The target is NFATC2-interacting protein from Percomorphaceae.

Target sequence: MAAEDSSATKSSSSLTVRLQSKDRDSSQEFSLHRDAPLGSIFSQYMSKMSAPAKSKVRFHFDGCKVTDRQTPAQLDMEDGDIIEVWT

Starting nanobody, numbered sequentially along the chain: QVQLVESGGGSVQAGGSLRLSCAASGYAIINIPKGWFRQAPGKEREGVAALRVGSGRTYYADSVKGRFTVSLDNAKNTVYLQMNSLKPEDTALYYCAALNGAGISRIRASSVDYWGQGTQVTVSA

Modelled complex:
Amino acid sequence: MAAEDSSATKSSSSLTVRLQSKDRDSSQEFSLHRDAPLGSIFSQYMSKMSAPAKSKVRFHFDGCKVTDRQTPAQLDMEDGDIIEVWT
Amino acid sequence: QVQLVESGGGSVQAGGSLRLSCAASGYAIINIPKGWFRQAPGKEREGVAALRVGSGRTYYADSVKGRFTVSLDNAKNTVYLQMNSLKPEDTALYYCAALNGAGISRIRASSVDYWGQGTQVTVSA
Repeated sequence: MAAEDSSATKSSSSLTVRLQSKDRDSSQEFSLHRDAPLGSIFSQYMSKMSAPAKSKVRFHFDGCKVTDRQTPAQLDMEDGDIIEVWT
Repeated sequence: QVQLVESGGGSVQAGGSLRLSCAASGYAIINIPKGWFRQAPGKEREGVAALRVGSGRTYYADSVKGRFTVSLDNAKNTVYLQMNSLKPEDTALYYCAALNGAGISRIRASSVDYWGQGTQVTVSA
């Protein structure tokens, strides 16, 4: 029963990604599997935003726009990497 | 107008230190990864060190680990390469580069989008 939490899932196949907005001087961290679409954490980040505000948000990694369907593995992301949020 | 302008090259005796600088300008490259490459006479360019601008994470070729340090001054958009314990084998033309982050740990010349003109480092015995 506790084996699920004691597995290396978060340390070997999951990573922490930080979404950071310079415009708003804010950041928020998320955990996800390396093979999970980034759209899942983008949705969480935007969950309390108005529809007009959501439509203006853009996500960048290594200076390039990131789409909802891309994964940390596809982008060769590592634990603690930062996605820049532009509004 | 993308620019990568290296400086700080020169001659030094083995065991010495040098610090290279690379001032980056141009909206297209400010936030993409930066790296240092070198080319000795008769050899292909090889990756030396790289840095992701966003996270500050760094990567090094095995031949320079523990001796060289890459760093970034975000305010000046300037990347540095601190080279300590220099060896004659480190003699090369050193290039600053802006490169794709995929596979960045391998610091491949084929991933480079923009090159600087290079600065010479010469290490005498």

All structures and effects on binding described here come from computation, not experiment.

## Mutant 1

The edit is I to Y at position 32, in the binder's CDR1, where I32 grazes target D62 and G63. Following this edit, predicted binding is reduced, and the starting design remains the parent. The mutant has no reliable pose, so a poor fit for the larger ring is only a guess.

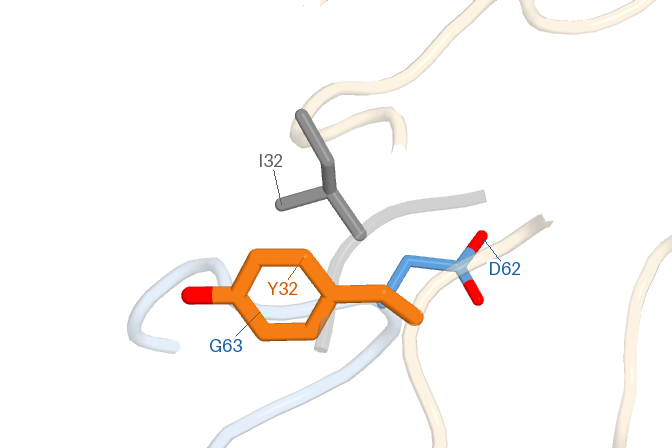
I to Y at position 32 near target D62 and G63, with the old side chain gray, the new one orange and target residues blue. These views use one predicted model apiece and draw its polar contacts as dashes; the discussion ignores those that don't recur across predictions.

## Mutant 2

The edits are Y to L at position 59 (CDR2) and G to S at position 103 (CDR3). Y59 lies against target E78 and hydrogen-bonds to it, while G103's backbone hydrogen-bonds to target D76. Think of the pair as a predicted downgrade to binding. No dependable pose emerges. Leucine lacks tyrosine's hydroxyl and serine restricts the backbone, so either could be responsible.

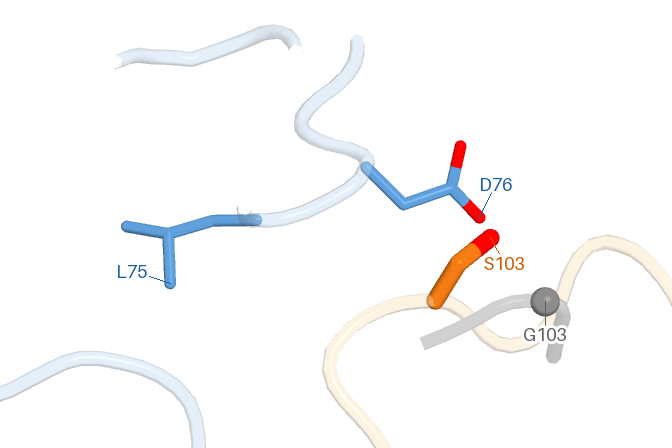
G to S at position 103, overlaid on the parent's pose, with target L75 and D76.

## Mutant 3

This mutant has G to I at position 101 and V to A at position 112, both in CDR3. G101 skims target D62 and D76; V112 makes no lasting contact. Computed affinity falls far below the parent's. The pose is uncertain, and the two effects cannot be separated.

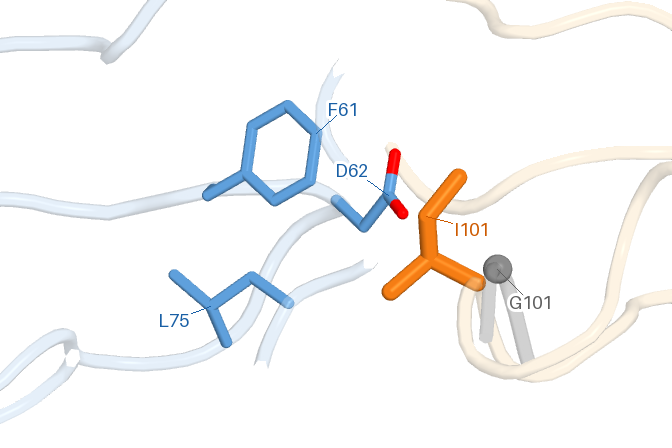
G to I at position 101, overlaid on the parent's pose, with target F61, D62 and L75.

## Mutant 4

The edit is G to A at position 101, again replacing the glycine that skims target D62 and D76. Following it, modelled binding is sharply reduced. There is no trustworthy pose to inspect. A methyl group may cost the loop flexibility without reaching anything useful.

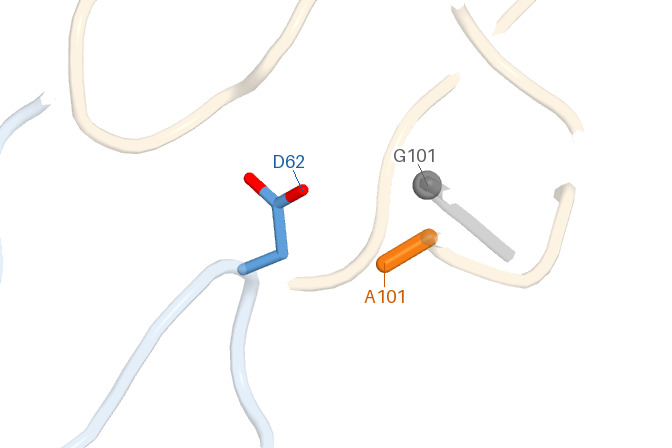
G to A at position 101, with target D62.

## Mutant 5

The edit is I to T at position 104, a CDR3 residue only marginally in contact with target D76. Think of it as a downgrade to predicted binding. The mutant's placement is unresolved, and so faint an original contact does not explain the loss.

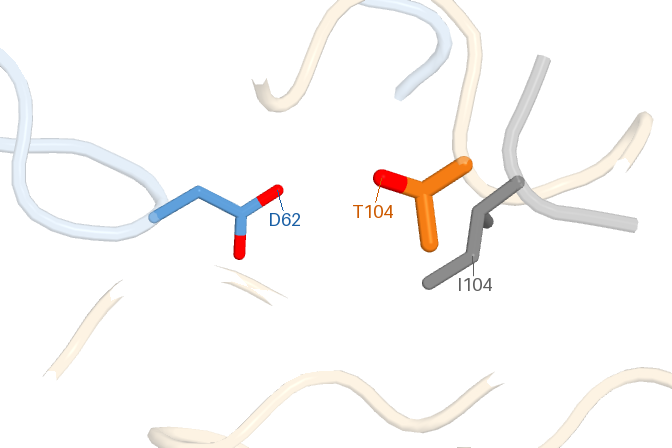
I to T at position 104, with target D62.

## Mutant 6

The edit is G to W at position 54, in CDR2, where the glycine brushes target I82. Expected affinity decreases relative to the parent. W54 rests against target K22 and E84 but not I82, which suggests the ring is too large to settle onto that hydrophobic strand residue.

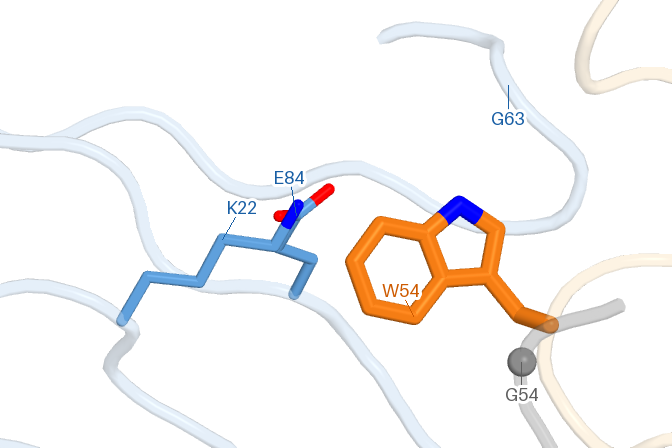
G to W at position 54, with target K22, G63 and E84.

## Mutant 7

This mutant combines I to F at position 32 with S to Y at position 55. I32 lightly touches target D62 and G63, as S55 in CDR2 does target D81 and I82. Following these edits, predicted binding is greatly reduced. No firm pose is found; either ring might crowd the interface.

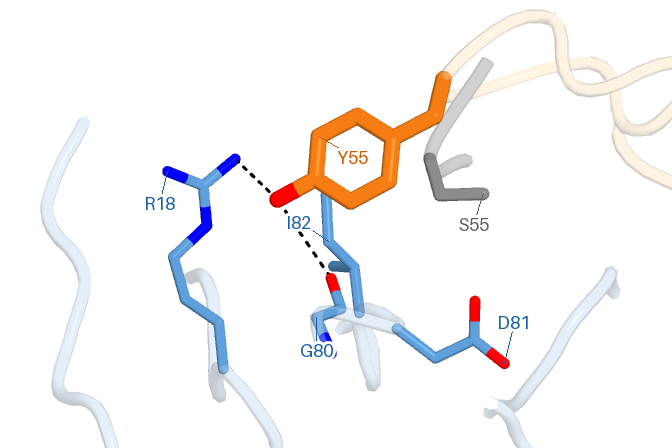
S to Y at position 55, with target R18, G80, D81 and I82.

## Mutant 8

The edit is G to T at position 101, where the glycine has only glancing contact with target D62 and D76. Think of it as a computed downgrade to binding. The pose is again unreliable. Like alanine, threonine may constrain the loop while being too short to gain useful packing.

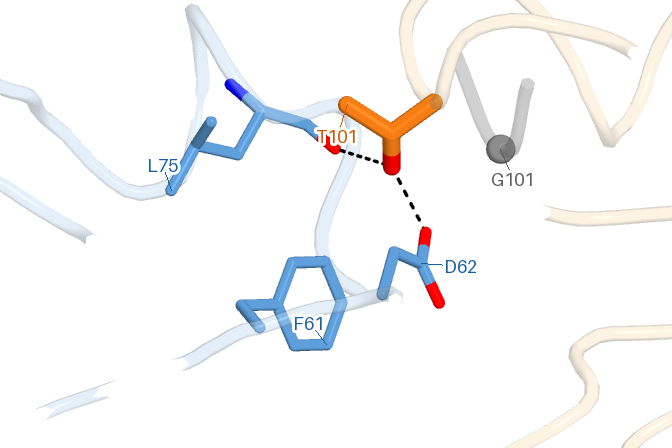
G to T at position 101, with target F61, D62 and L75.

## Mutant 9

The edit is R to L at position 57, in CDR2. R57 lies along target E78, forms a salt bridge with it and hydrogen-bonds to the backbone of target D79. Modelled affinity drops far below the parent's, with no credible pose. Leucine offers neither charge nor a side-chain hydrogen-bond donor, probably a poor match for this acidic loop.

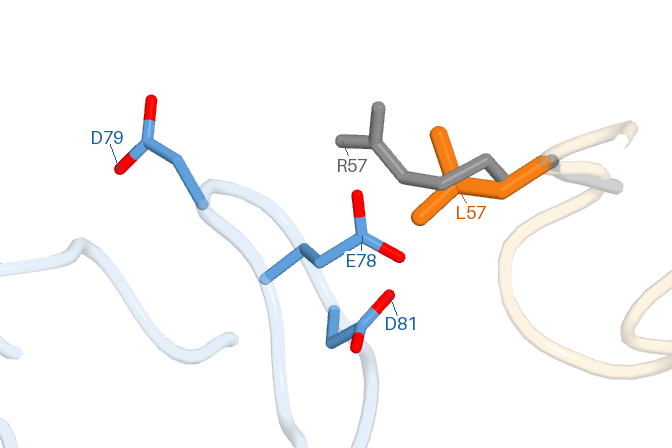
R to L at position 57, overlaid on the parent's pose, with target E78, D79 and D81.

## Mutant 10

The edit is G to Y at position 54, replacing the glycine that brushes target I82. Following it, predicted binding is reduced. Y54 contacts target D62 and E84 and hydrogen-bonds to the latter, while binder R52 gains packing against D62. Added contacts need not help: like tryptophan, this ring misses I82 and may be oversized.

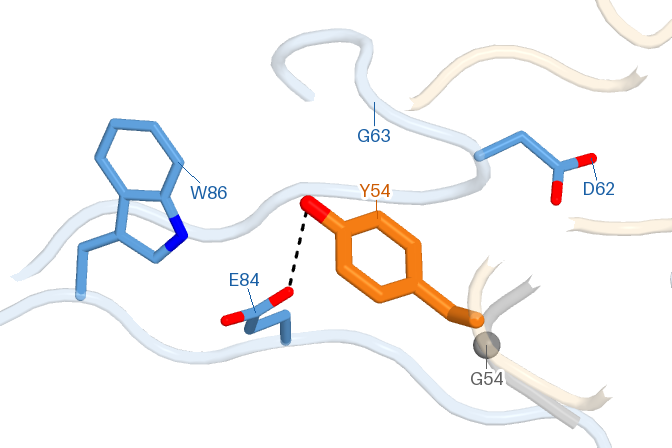
G to Y at position 54, with target D62, G63, E84 and W86.

## Mutant 11

The edit is Y to E at position 59, whose tyrosine packs against and hydrogen-bonds to target E78. Think of it as a large predicted downgrade to binding. No pose is convincing. The ring and its hydroxyl are gone, and the new carboxylate would likely repel E78.

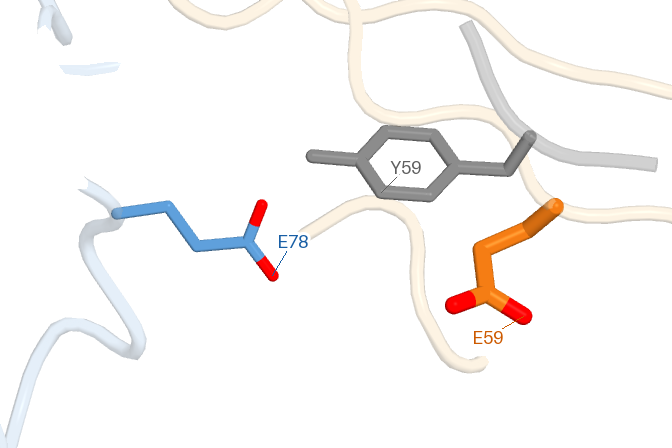
Y to E at position 59, with target E78.

## Mutant 12

The edit is R to K at position 57, whose arginine pairs with target E78 and hydrogen-bonds to the D79 backbone. Computed affinity roughly matches the parent's, and the edit is not kept. K57 forms salt bridges with target D76 and E78, and the pose shifts. Binder Y27 gains a backbone hydrogen bond to target K22, and binder N31 meets target I82 and E84. Binder Y59 loses its hold on E78, and G103 its bond to D76. Set beside leucine, lysine suggests that positive charge is what matters here.

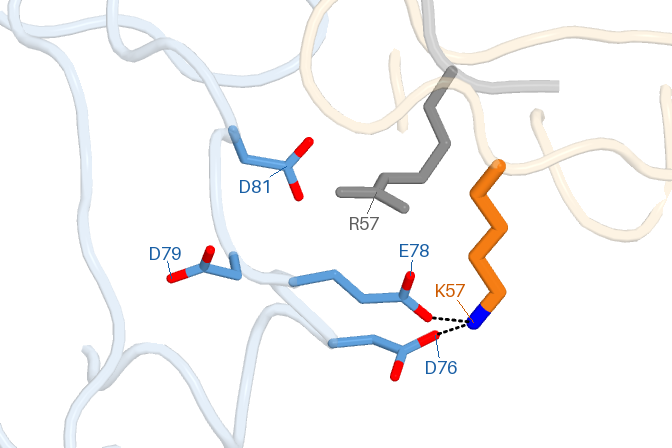
R to K at position 57, with target D76, E78, D79 and D81.

## Mutant 13

The edit is R to H at position 52, in CDR2. R52 leans on target F61, forms a salt bridge with D62 and hydrogen-bonds to the D76 backbone. Following this edit, expected binding is much reduced, and no clear pose remains. Histidine is shorter and mostly uncharged, so it probably cannot link these target loops.

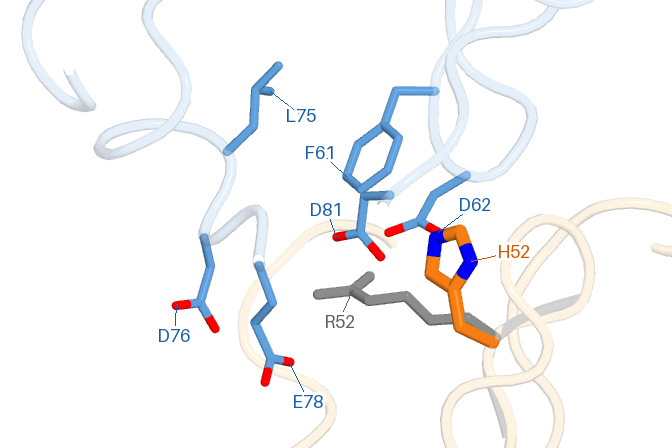
R to H at position 52, overlaid on the parent's pose, with target F61, D62, L75, D76, E78 and D81.

## Mutant 14

The edit is G to V at position 54, where glycine only just reaches target I82. Think of it as a predicted upgrade to binding; this mutant becomes the parent. V54 sits against target I82 and E84, though binder R52 loses its packing with target F61. A compact hydrophobic group seems to fit the strand surface better than either ring.

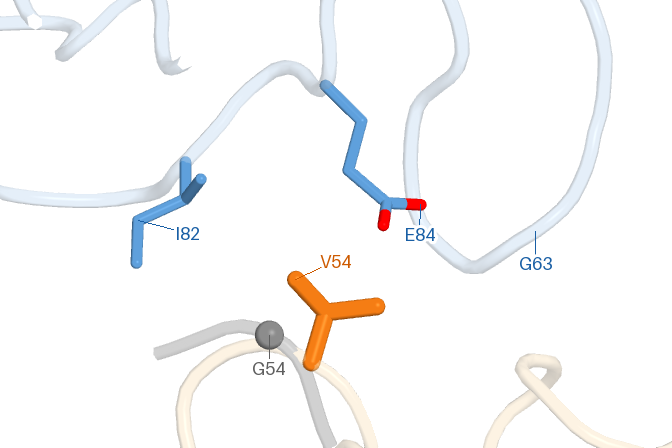
G to V at position 54, with target G63, I82 and E84.

## Mutant 15

The edit is S to K at position 105, a CDR3 serine that grazes target D76 and E78. Modelled affinity increases relative to the parent, and the edit is carried forward with V54. K105 packs against E78. Its length and positive charge plausibly suit the acidic loop, although no salt bridge appears in this model.

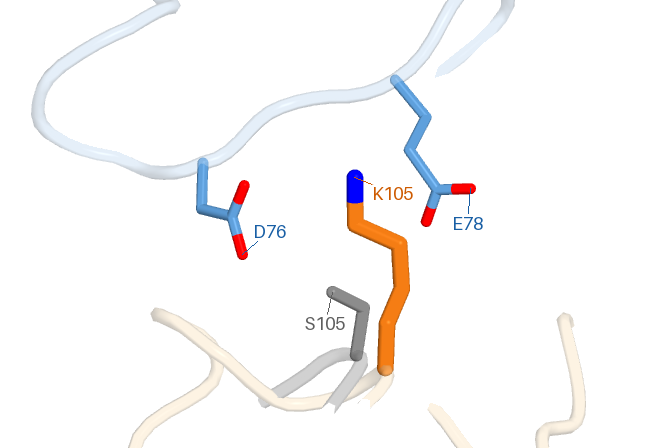
S to K at position 105, with target D76 and E78.

## Mutant 16

The edit is G to Y at position 101, still a glycine skimming target D62 and D76. Following it, predicted binding is essentially unaltered, and the parent stays. Y101 covers target F61, D62, C64 and L75. Binder K105 gains packing and a hydrogen bond to the backbone of target D76, while G103 loses its bond to that residue. The ring's reach across a largely hydrophobic patch may repay the cost of replacing glycine, though the smaller residues were tested in an earlier parent.

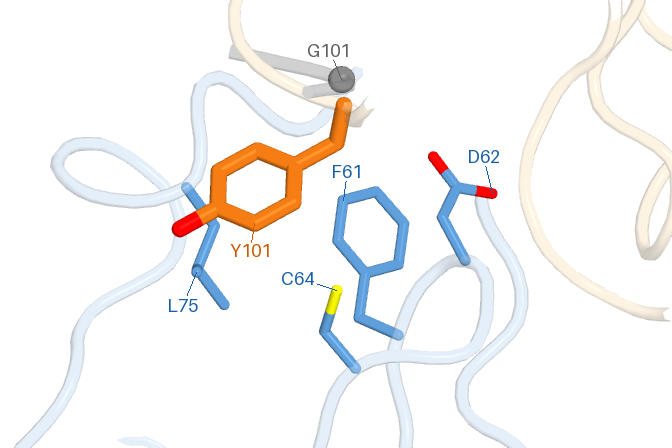
G to Y at position 101, with target F61, D62, C64 and L75.

## Mutant 17

The edits are G to Y at position 101 and D to L at position 113, both in CDR3. G101 lightly touches target D62 and D76, and D113 has no persistent contact. Think of the pair as a computed upgrade to binding; both are kept. Y101 again covers target F61, D62, C64 and L75, binder K105 gains packing against D76, and G103's bond is lost.

Since Y101 alone is neutral, L113 appears to make the difference, at least alongside it. It has no stable target contact, so the contacts do not explain the gain. It might reshape CDR3 or help by removing negative charge.

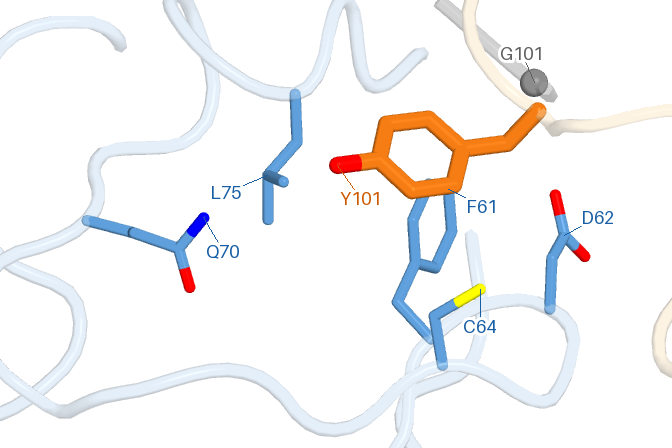
G to Y at position 101, with target F61, D62, C64, Q70 and L75.

## What the target wants

Mutant 17 is the best design overall, carrying V54, Y101, K105 and L113. Its modelled interface is confident, and its predicted binding is far better than the starting design's.

Final sequence: QVQLVESGGGSVQAGGSLRLSCAASGYAIINIPKGWFRQAPGKEREGVAALRVVSGRTYYADSVKGRFTVSLDNAKNTVYLQMNSLKPEDTALYYCAALNYAGIKRIRASSVLYWGQGTQVTVSA

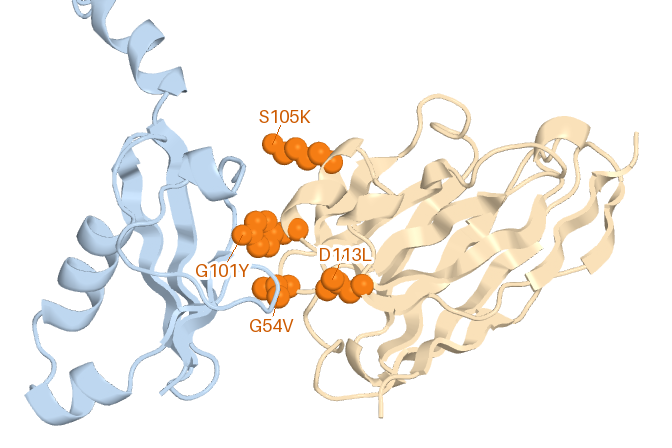
The final complex, with the target pale blue, the binder pale orange and side chains that differ from the start as orange spheres.

The predictions favor long, positively charged side chains facing the target's acidic loops. In the final model, binder R52 forms salt bridges with target D62 and E78, R57 with E78 and D81, and K105 with D76. Binder Y59 adds packing and a hydrogen bond at E78. Lysine is tolerated at position 57, with a shifted pose.

Nearby, the predictions favor packing matched to the available space: compact valine at binder position 54 against target I82 and E84, and tyrosine at 101 over F61, C64 and L75, the latter a gain only together with L113. Binder I32, P33 and S55 complete the interface at target G63, D62 and I82, respectively.

They disfavor histidine at binder position 52, leucine at 57, glutamate at 59, aromatic rings at 32 or 54, alanine or threonine at 101, and threonine at 104.